Side-chain variants of a minibinder against a DUF2442 domain-containing protein

A methionine at the very start of the target chain marked one edge of the site examined here, on a DUF2442 domain-containing protein from Bacillota. The binder was a helical minibinder of 84 residues. All structures were predicted and all effects came from comparing modelled interfaces, so nothing was measured.

Target sequence: MGKITEVILGDDYLVTVRFDNNHSVTINMKKKLHTARFSELRDKQVFNAAKTDGKSVHWPGGISIAISEIMEIVIK

Starting design: DEDDEDAGLSDEAKFRDIRRFFSRIIGIFFYGGKATARNVRAAMRLARKLYRMYMRKGSRRVRRVARRMYRRFLRRVRRWYRSQ

The two are predicted to dock like this:
Amino acid sequence: MGKITEVILGDDYLVTVRFDNNHSVTINMKKKLHTARFSELRDKQVFNAAKTDGKSVHWPGGISIAISEIMEIVIK
Amino acid sequence: DEDDEDAGLSDEAKFRDIRRFFSRIIGIFFYGGKATARNVRAAMRLARKLYRMYMRKGSRRVRRVARRMYRRFLRRVRRWYRSQ
């Protein structure tokens, strides 16, 4: 499976994920902010603190999203 | 589709989107030679969802492209299976 090499945070809760195979995808987390899982991302300081371990995007507070979940958002 | 924007140009954009999405699924989930069974199952779920979406909403031409790309994806899955 490809690995995440870079997470780029944009305006209005856009997240761009670059992979080690020259693919990249962009998702909009705004529609997820109404869920309990992602509601804390409304705080810009939390959202902008995103990191990656290559397999997922992580935010403070145990908030994460895996590659397969990212791809489900891209397809929608 | 938007009937006003449907004069072939909208189909071309849909063809590009279909090709791009299937290429991303293949490129991400099979990259590096050794996909796990779990990763392949996730790729199959995503590819099936994408296929069904275009088959439900697409014009005849769009559905034909989606079917071709889905068959290409399934060939990649069969290749992976044979390598296990």
């Amino acid at each position: 499976m490809g690995k995440i090499t870079e997470v780029i945070l944009g305006d209005d809760y856009l997240v761009t994920v670059r992979f080690d195979n020259n693919h990249s995808v962009t998702i909009n987390m705004k529609k997820k902010l109404h869920t309990a899982r992602f509601s804390e991302l409304r705080d810009k300081q939390v959202f902008n603190a995103a990191k990656t371990d290559g397999k997922s995007v992580h935010w403070p507070g145990g908030i994460s999203i895996a590659i397969s979940e990212i791809m489900e958002i891209v397809i929608k | 589709d938007e009937d006003d924007e449907d004069a072939g140009l909208s189909d071309e954009a849909k063809f590009r989107d279909i090709r791009r999405f299937f290429s991303r699924i293949i490129g991400i989930f099979f990259y590096g030679g050794k996909a796990t069974a779990r990763n392949v199952r996730a790729a199959m779920r995503l590819a099936r969802k994408l296929y069904r979406m275009y088959m439900r909403k697409g014009s005849r031409r769009v559905r034909r492209v989606a079917r071709r790309m889905y068959r290409r994806f399934l060939r990649r899955v069969r290749r992976w299976y044979r390598s296990q």

In the starting model, the binder's first helix placed Phe21, Arg24, Ile28 and Phe29 across the target's N-terminus, strands and C-terminal helix. Binder Tyr31, in the following loop, lay beside target Met1 and Gly2, while Leu46 and Leu50 of the binder's second helix met the target helix.

The predicted outcome of F29Y was no appreciable change in binding. In the binder's first helix, Phe29 had touched target Met1, Ser68 and Met71. Tyrosine kept both methionines but lost Ser68, suggesting that its hydroxyl was tolerated without benefit. The starting design was retained.

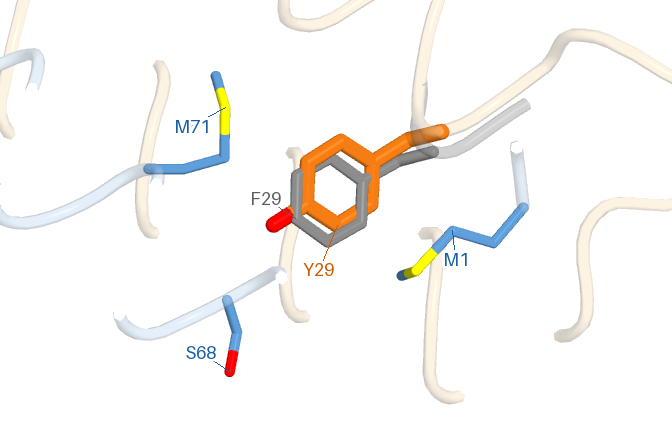
F29Y, with the old side chain in gray, the new one in orange, and target Met1, Ser68 and Met71 in blue. Here and below, any dashes link polar atoms that lie close in one sampled model; the discussion ignores those that don't recur across predictions.

Set against the best design so far, the F29W mutant was predicted to bind less well and was dropped. It could not be placed reliably, but the larger indole may not have fitted between target Met1 and Met71, where either single ring had.

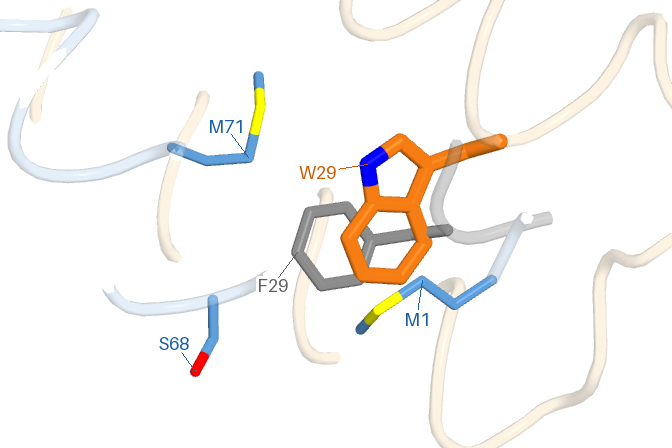
F29W with target Met1, Ser68 and Met71.

L46F appeared to impair modelled binding and was not kept. Leu46, in the binder's second helix, had rested against target Met71, Glu72 and Ile75. The mutant's position was uncertain, although a rigid ring plausibly suited this helical surface less well than leucine.

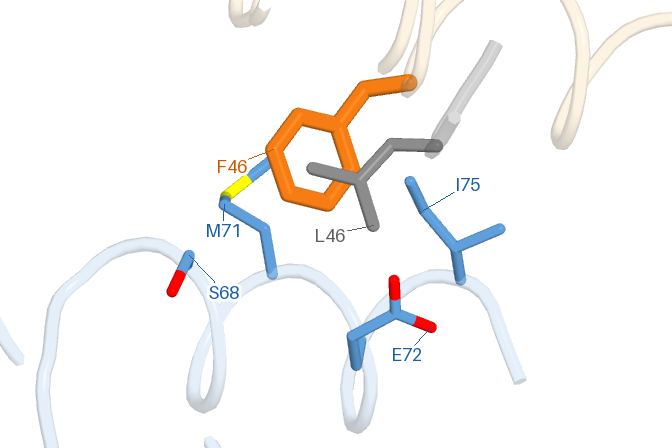
L46F with target Ser68, Met71, Glu72 and Ile75.

For I28L with Y31N, predicted binding worsened, and neither change was kept. Binder Ile28 had contacted target Phe19 and Met71, and binder Tyr31 had covered target Gly2, Asp20 and Asn21. Their backbones had also hydrogen-bonded to target Gly2 and Met1, respectively. No dependable arrangement emerged, and the two effects could not be separated.

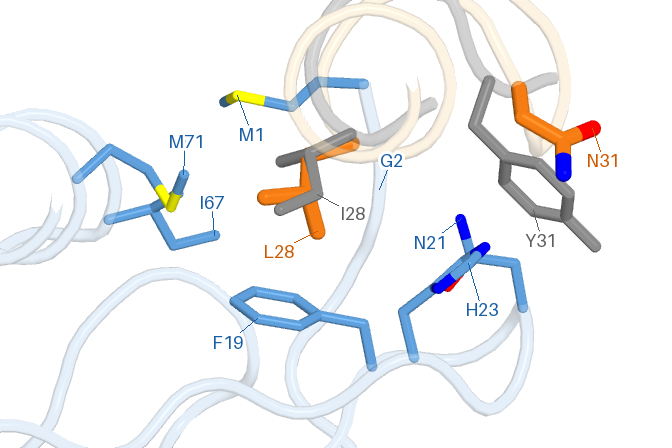
I28L and Y31N with target Met1, Gly2, Phe19, Asn21 and Met71.

With I28F alone in place, the binder was expected to hold the target more loosely, so isoleucine stayed. The model left the new contacts unresolved. A phenyl ring may have crowded target Phe19 and strained the neighbouring backbone hydrogen bond to target Gly2.

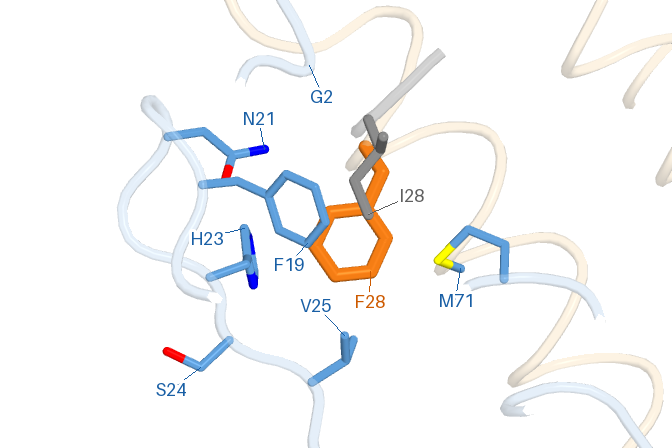
I28F with target Gly2, Phe19, His23 and Met71.

The computed outcome of I28V was a loss, and it was set aside. Valine retains the branching of isoleucine with one carbon fewer, so it may have fallen short of target Phe19 and Met71. No reliable structure confirmed this, but losses with both larger and smaller residues suggested a close fit at binder position 28.

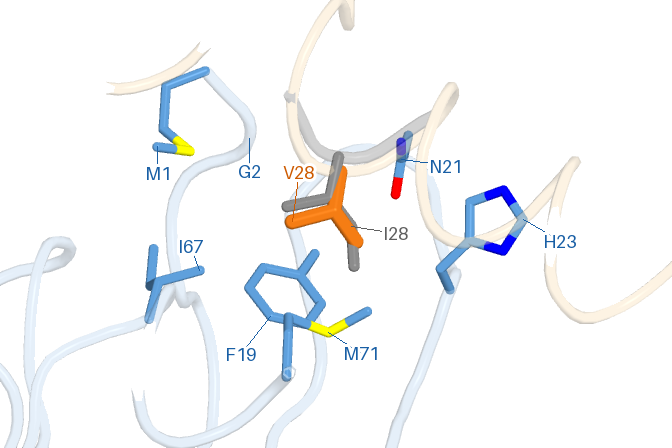
I28V with target Gly2, Phe19, Ile67 and Met71.

The L46A mutant was compared with the best design so far, and its predicted binding was inferior. Its placement was unclear, but alanine presumably gave up most of the hydrophobic contact with target Met71 and Ile75. Binder Leu46 was retained, having outranked both a bulkier and a smaller replacement.

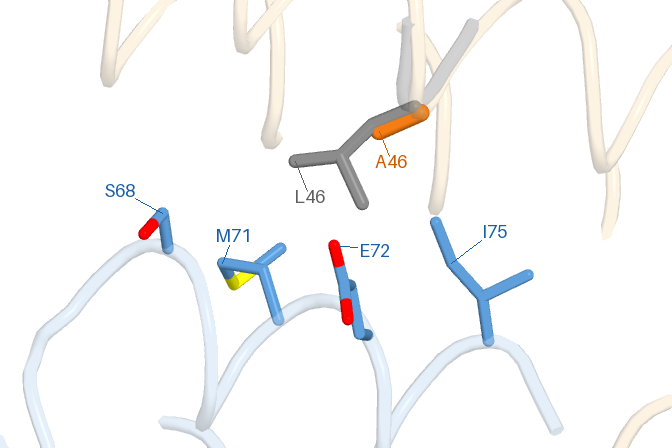
L46A laid onto the earlier design's pose, with target Met71, Glu72 and Ile75.

R45A with L50P appeared to weaken binding in the model, and the pair was discarded. In the binder's second helix, Arg45 had only grazed target Glu72, whereas Leu50 had leaned on target Ile75. Proline lacks the amide hydrogen needed within a helix and was the likelier cause, but it was not tested alone and the mutant complex was poorly defined.

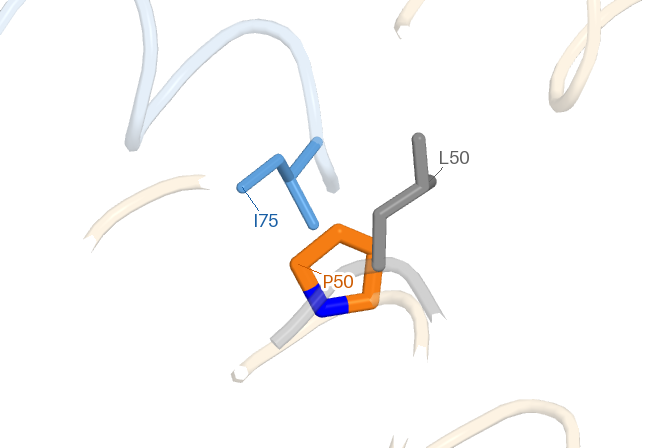
L50P with target Ile75.

For M53K, predicted binding improved. Met53, in the binder's second helix, had scarcely reached target Ile75, whereas lysine donated a hydrogen bond to that residue's backbone. Carbonyls at the end of a helix often lack partners, which probably made an amine useful here. Although binder Phe29 lost contact with target Ser68, this mutant became the best design so far.

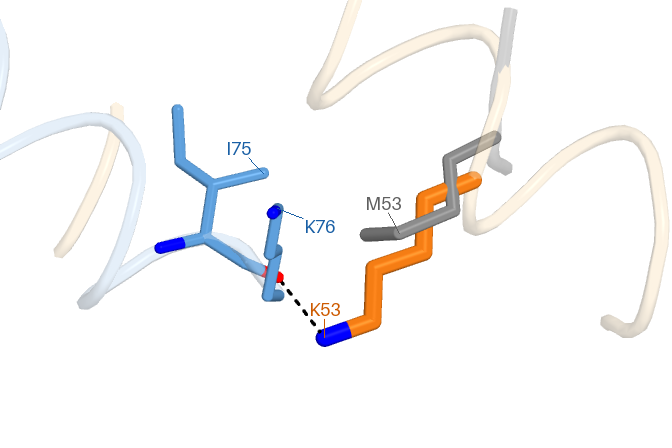
M53K with target Ile75 and Lys76.

Once N39D was added, the binder was predicted to bind more tightly, and the change was carried forward. Both asparagine and aspartate at this second-helix position lay against target Met1, so that contact alone did not explain the gain, though a carboxylate might complement the chain's positive amino terminus. Elsewhere, binder Ile28 gained target His23, binder Phe29 regained target Ser68, and binder Tyr31 lost packing against target Met1.

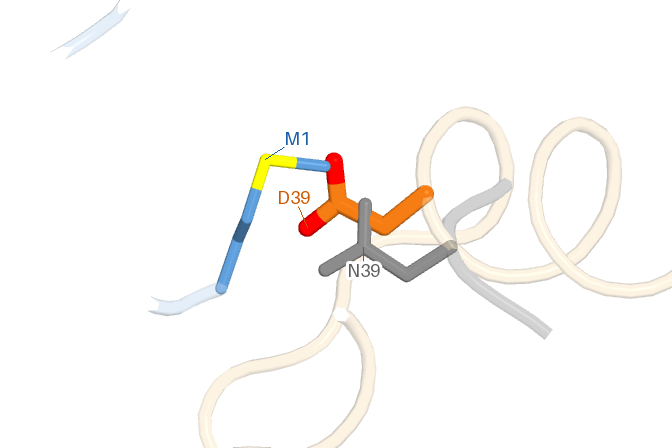
N39D with target Met1.

The outcome of R24Q with L46R was a large predicted loss, and both were rejected. Binder Arg24 had lain along target His23 and Val25, and binder Leu46 against the target helix. The mutant found no well-defined position. A charge beside target Met71 and Ile75 was probably costly, but shortening residue 24 could also have contributed.

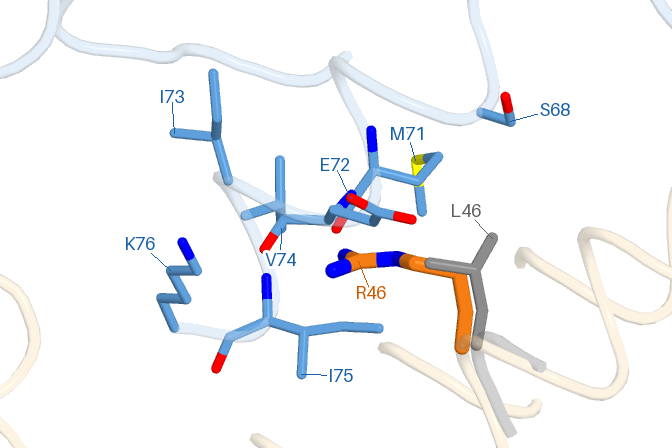
L46R laid onto the earlier design's pose, with target Met71, Glu72 and Ile75.

Against the best design so far, the mutant carrying F21I and Y31A was far superior in computed binding and replaced it. Ile21, in the binder's first helix, kept the contact with target Val74, while Ala31 in the loop gave up most of tyrosine's contact with target Gly2, Asp20 and Asn21. Binder Phe29 gained target Ile67, and binder Ile28 lost target Met71. Smaller side chains may have let the helix settle better, but neither change could be credited alone.

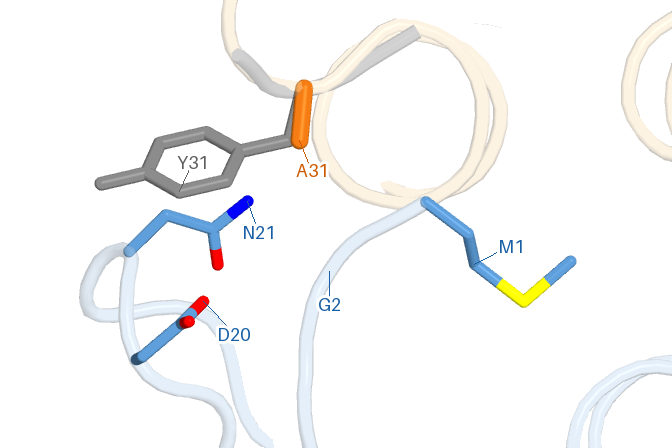
Y31A with target Met1, Gly2, Asp20 and Asn21.

R24F with I28F appeared to impair predicted binding severely and was not retained. Binder Phe24 touched target Phe19, His23 and Met71 but lacked arginine's hydrogen bond to the target Ser24 backbone. Binder Phe28 kept target Gly2 and Phe19 and reached Met1 and Ile67. Meanwhile, binder Gly27 lost its hydrogen bond to target Asn21, and binder Ile21 slid from target Val74 to Ile75, suggesting that the two rings displaced the helix.

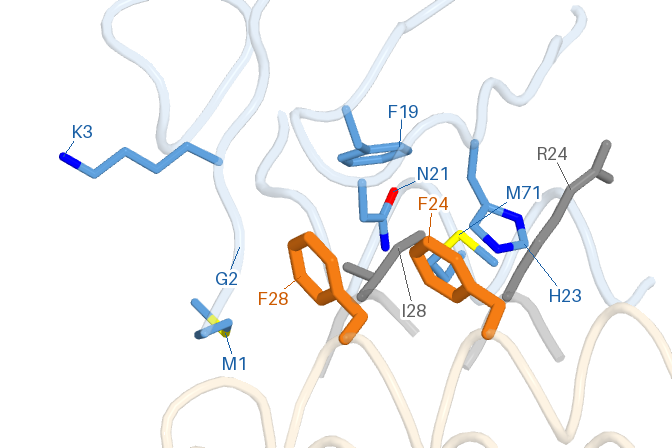
R24F and I28F with target Gly2, Phe19, Asn21, His23 and Met71.

For D1E with R45N, modelled binding held about level, and the pair was not taken forward. Asp1, at the binder's N-terminus, had formed a salt bridge with target Lys31, and binder Arg45 one with target Glu72. Neither replacement made a lasting contact, and binder Lys49 lost its packing against target Ile75. The bridges evidently added little, as is common for ion pairs exposed to water.

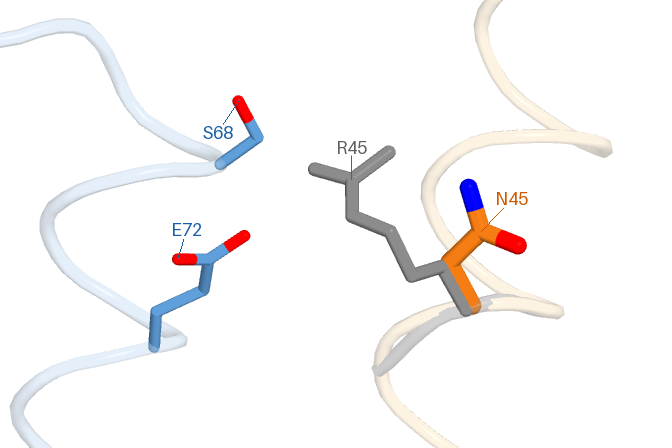
R45N with target Ser68 and Glu72.

With A31W introduced, the binder was expected to bind much as before, so alanine stayed. Where alanine had made only glancing contact, tryptophan covered target Met1, Gly2, Asp20 and Asn21, with hydrogen bonds to Asp20 and the Met1 backbone. Binder Phe29, however, lost target Met71, so gains in the loop may have been offset in the helix.

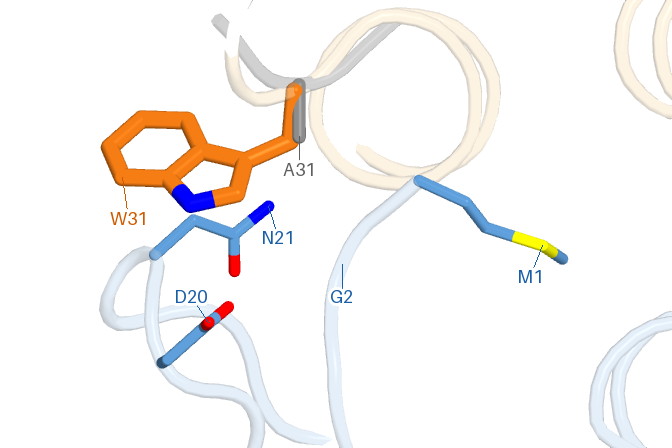
A31W with target Met1, Gly2, Asp20 and Asn21.

The predicted outcome of D17R was an improvement, making this the best design so far. Asp17, in the binder's first helix, had no consistent partner, whereas arginine hydrogen-bonded to the backbones of target Val74 and Lys76. A long, positive donor probably suited the oxygens at the target's C-terminus better than a short acid. Binder Lys53 moved its hydrogen bond from target Ile75 to Lys76, and binder Phe29 lost target Ile67.

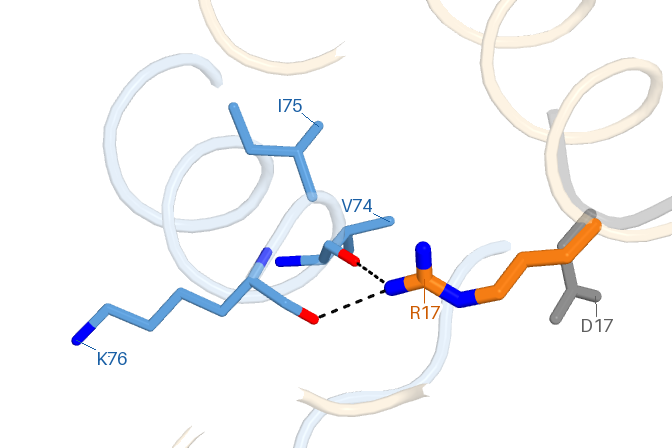
D17R with target Val74, Ile75 and Lys76.

When F29Y was made in this newer background, its computed binding was indistinguishable from that of the best design so far, and it was not kept. Tyrosine again retained target Met1 and Met71 without Ser68. Binder Lys53 gained packing against target Lys76 while binder Ile28 lost target His23, with no evident net benefit.

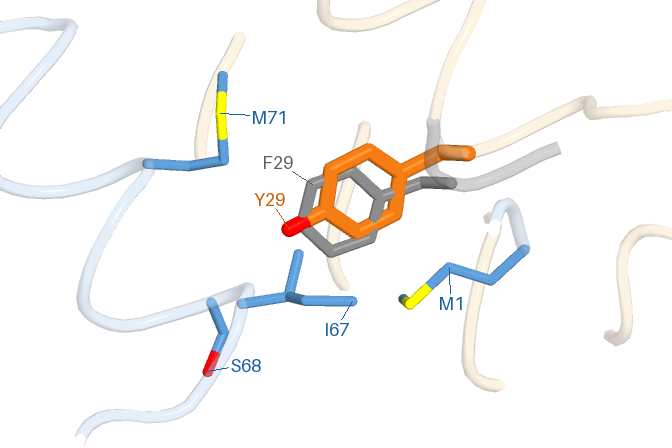
F29Y with target Met1, Ile67, Ser68 and Met71.

I28F with F29Y appeared to weaken predicted binding greatly, and the pair was dropped. Binder Phe28 contacted target Phe19 and Ile67, but its backbone bonded to target Asn21 instead of Gly2. Binder Tyr29 merely brushed target Met71, and binder Lys53 lost its bond to target Lys76. Because I28F alone had been harmful and F29Y alone neutral, the ring at position 28 was the more probable cause.

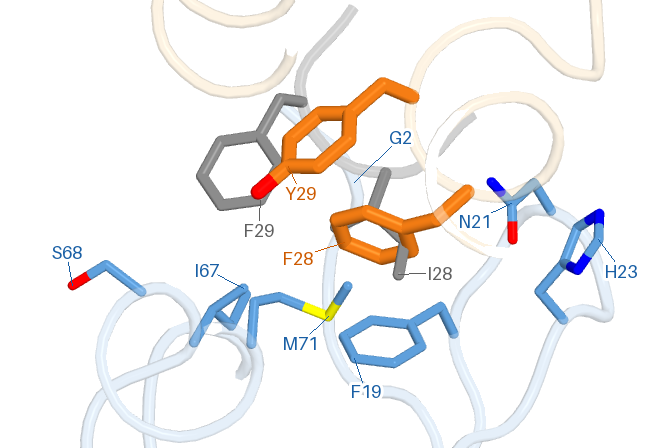
I28F and F29Y with target Gly2, Phe19, Asn21, Ile67 and Met71.

For E5Y, predicted binding stayed about the same, and glutamate was retained. Both residues, in the binder's N-terminal loop, lay against target Lys76, and binder Glu2 gained a contact with target Lys31. The acid at position 5 therefore seemed dispensable.

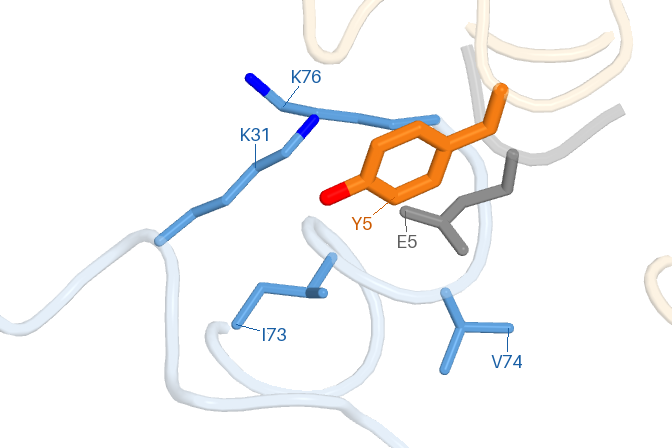
E5Y with target Lys31, Ile73, Val74 and Lys76.

The best design overall carried D17R, F21I, Y31A, N39D and M53K. It was predicted to bind far better than the starting design, and its interface was modelled with confidence.

Final design: DEDDEDAGLSDEAKFRRIRRIFSRIIGIFFAGGKATARDVRAAMRLARKLYRKYMRKGSRRVRRVARRMYRRFLRRVRRWYRSQ

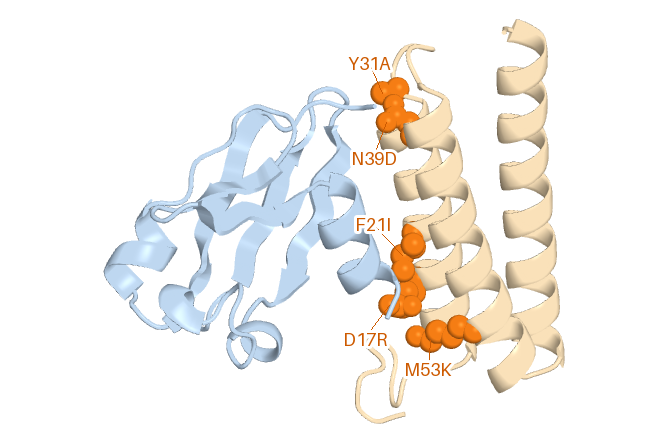
The final complex, with the target in pale blue, the binder in pale orange and side chains that differ from the start as orange spheres.

Taken together, the predictions favored a closely fitted hydrophobic centre on the binder: isoleucine at 28 against target Phe19 and His23, with its backbone bonded to Gly2; phenylalanine or tyrosine at 29 between target Met1 and Met71; and leucine at 46 against target Met71, Glu72 and Ile75. Binder Ile21 and Leu50 extended this patch over target Val74 and Ile75, and binder Arg24 lay along the target strand at Ser24. Around the rim, the models preferred positive hydrogen-bond donors at binder positions 17 and 53 for the target's C-terminal backbone, and aspartate at 39 beside its N-terminus, while position 31 accepted alanine or tryptophan. They disfavored phenylalanine or valine at 28, tryptophan at 29, and phenylalanine or alanine at 46. On the weaker evidence of paired changes, they also argued against a charge at 46, proline at 50 and replacement of Arg24.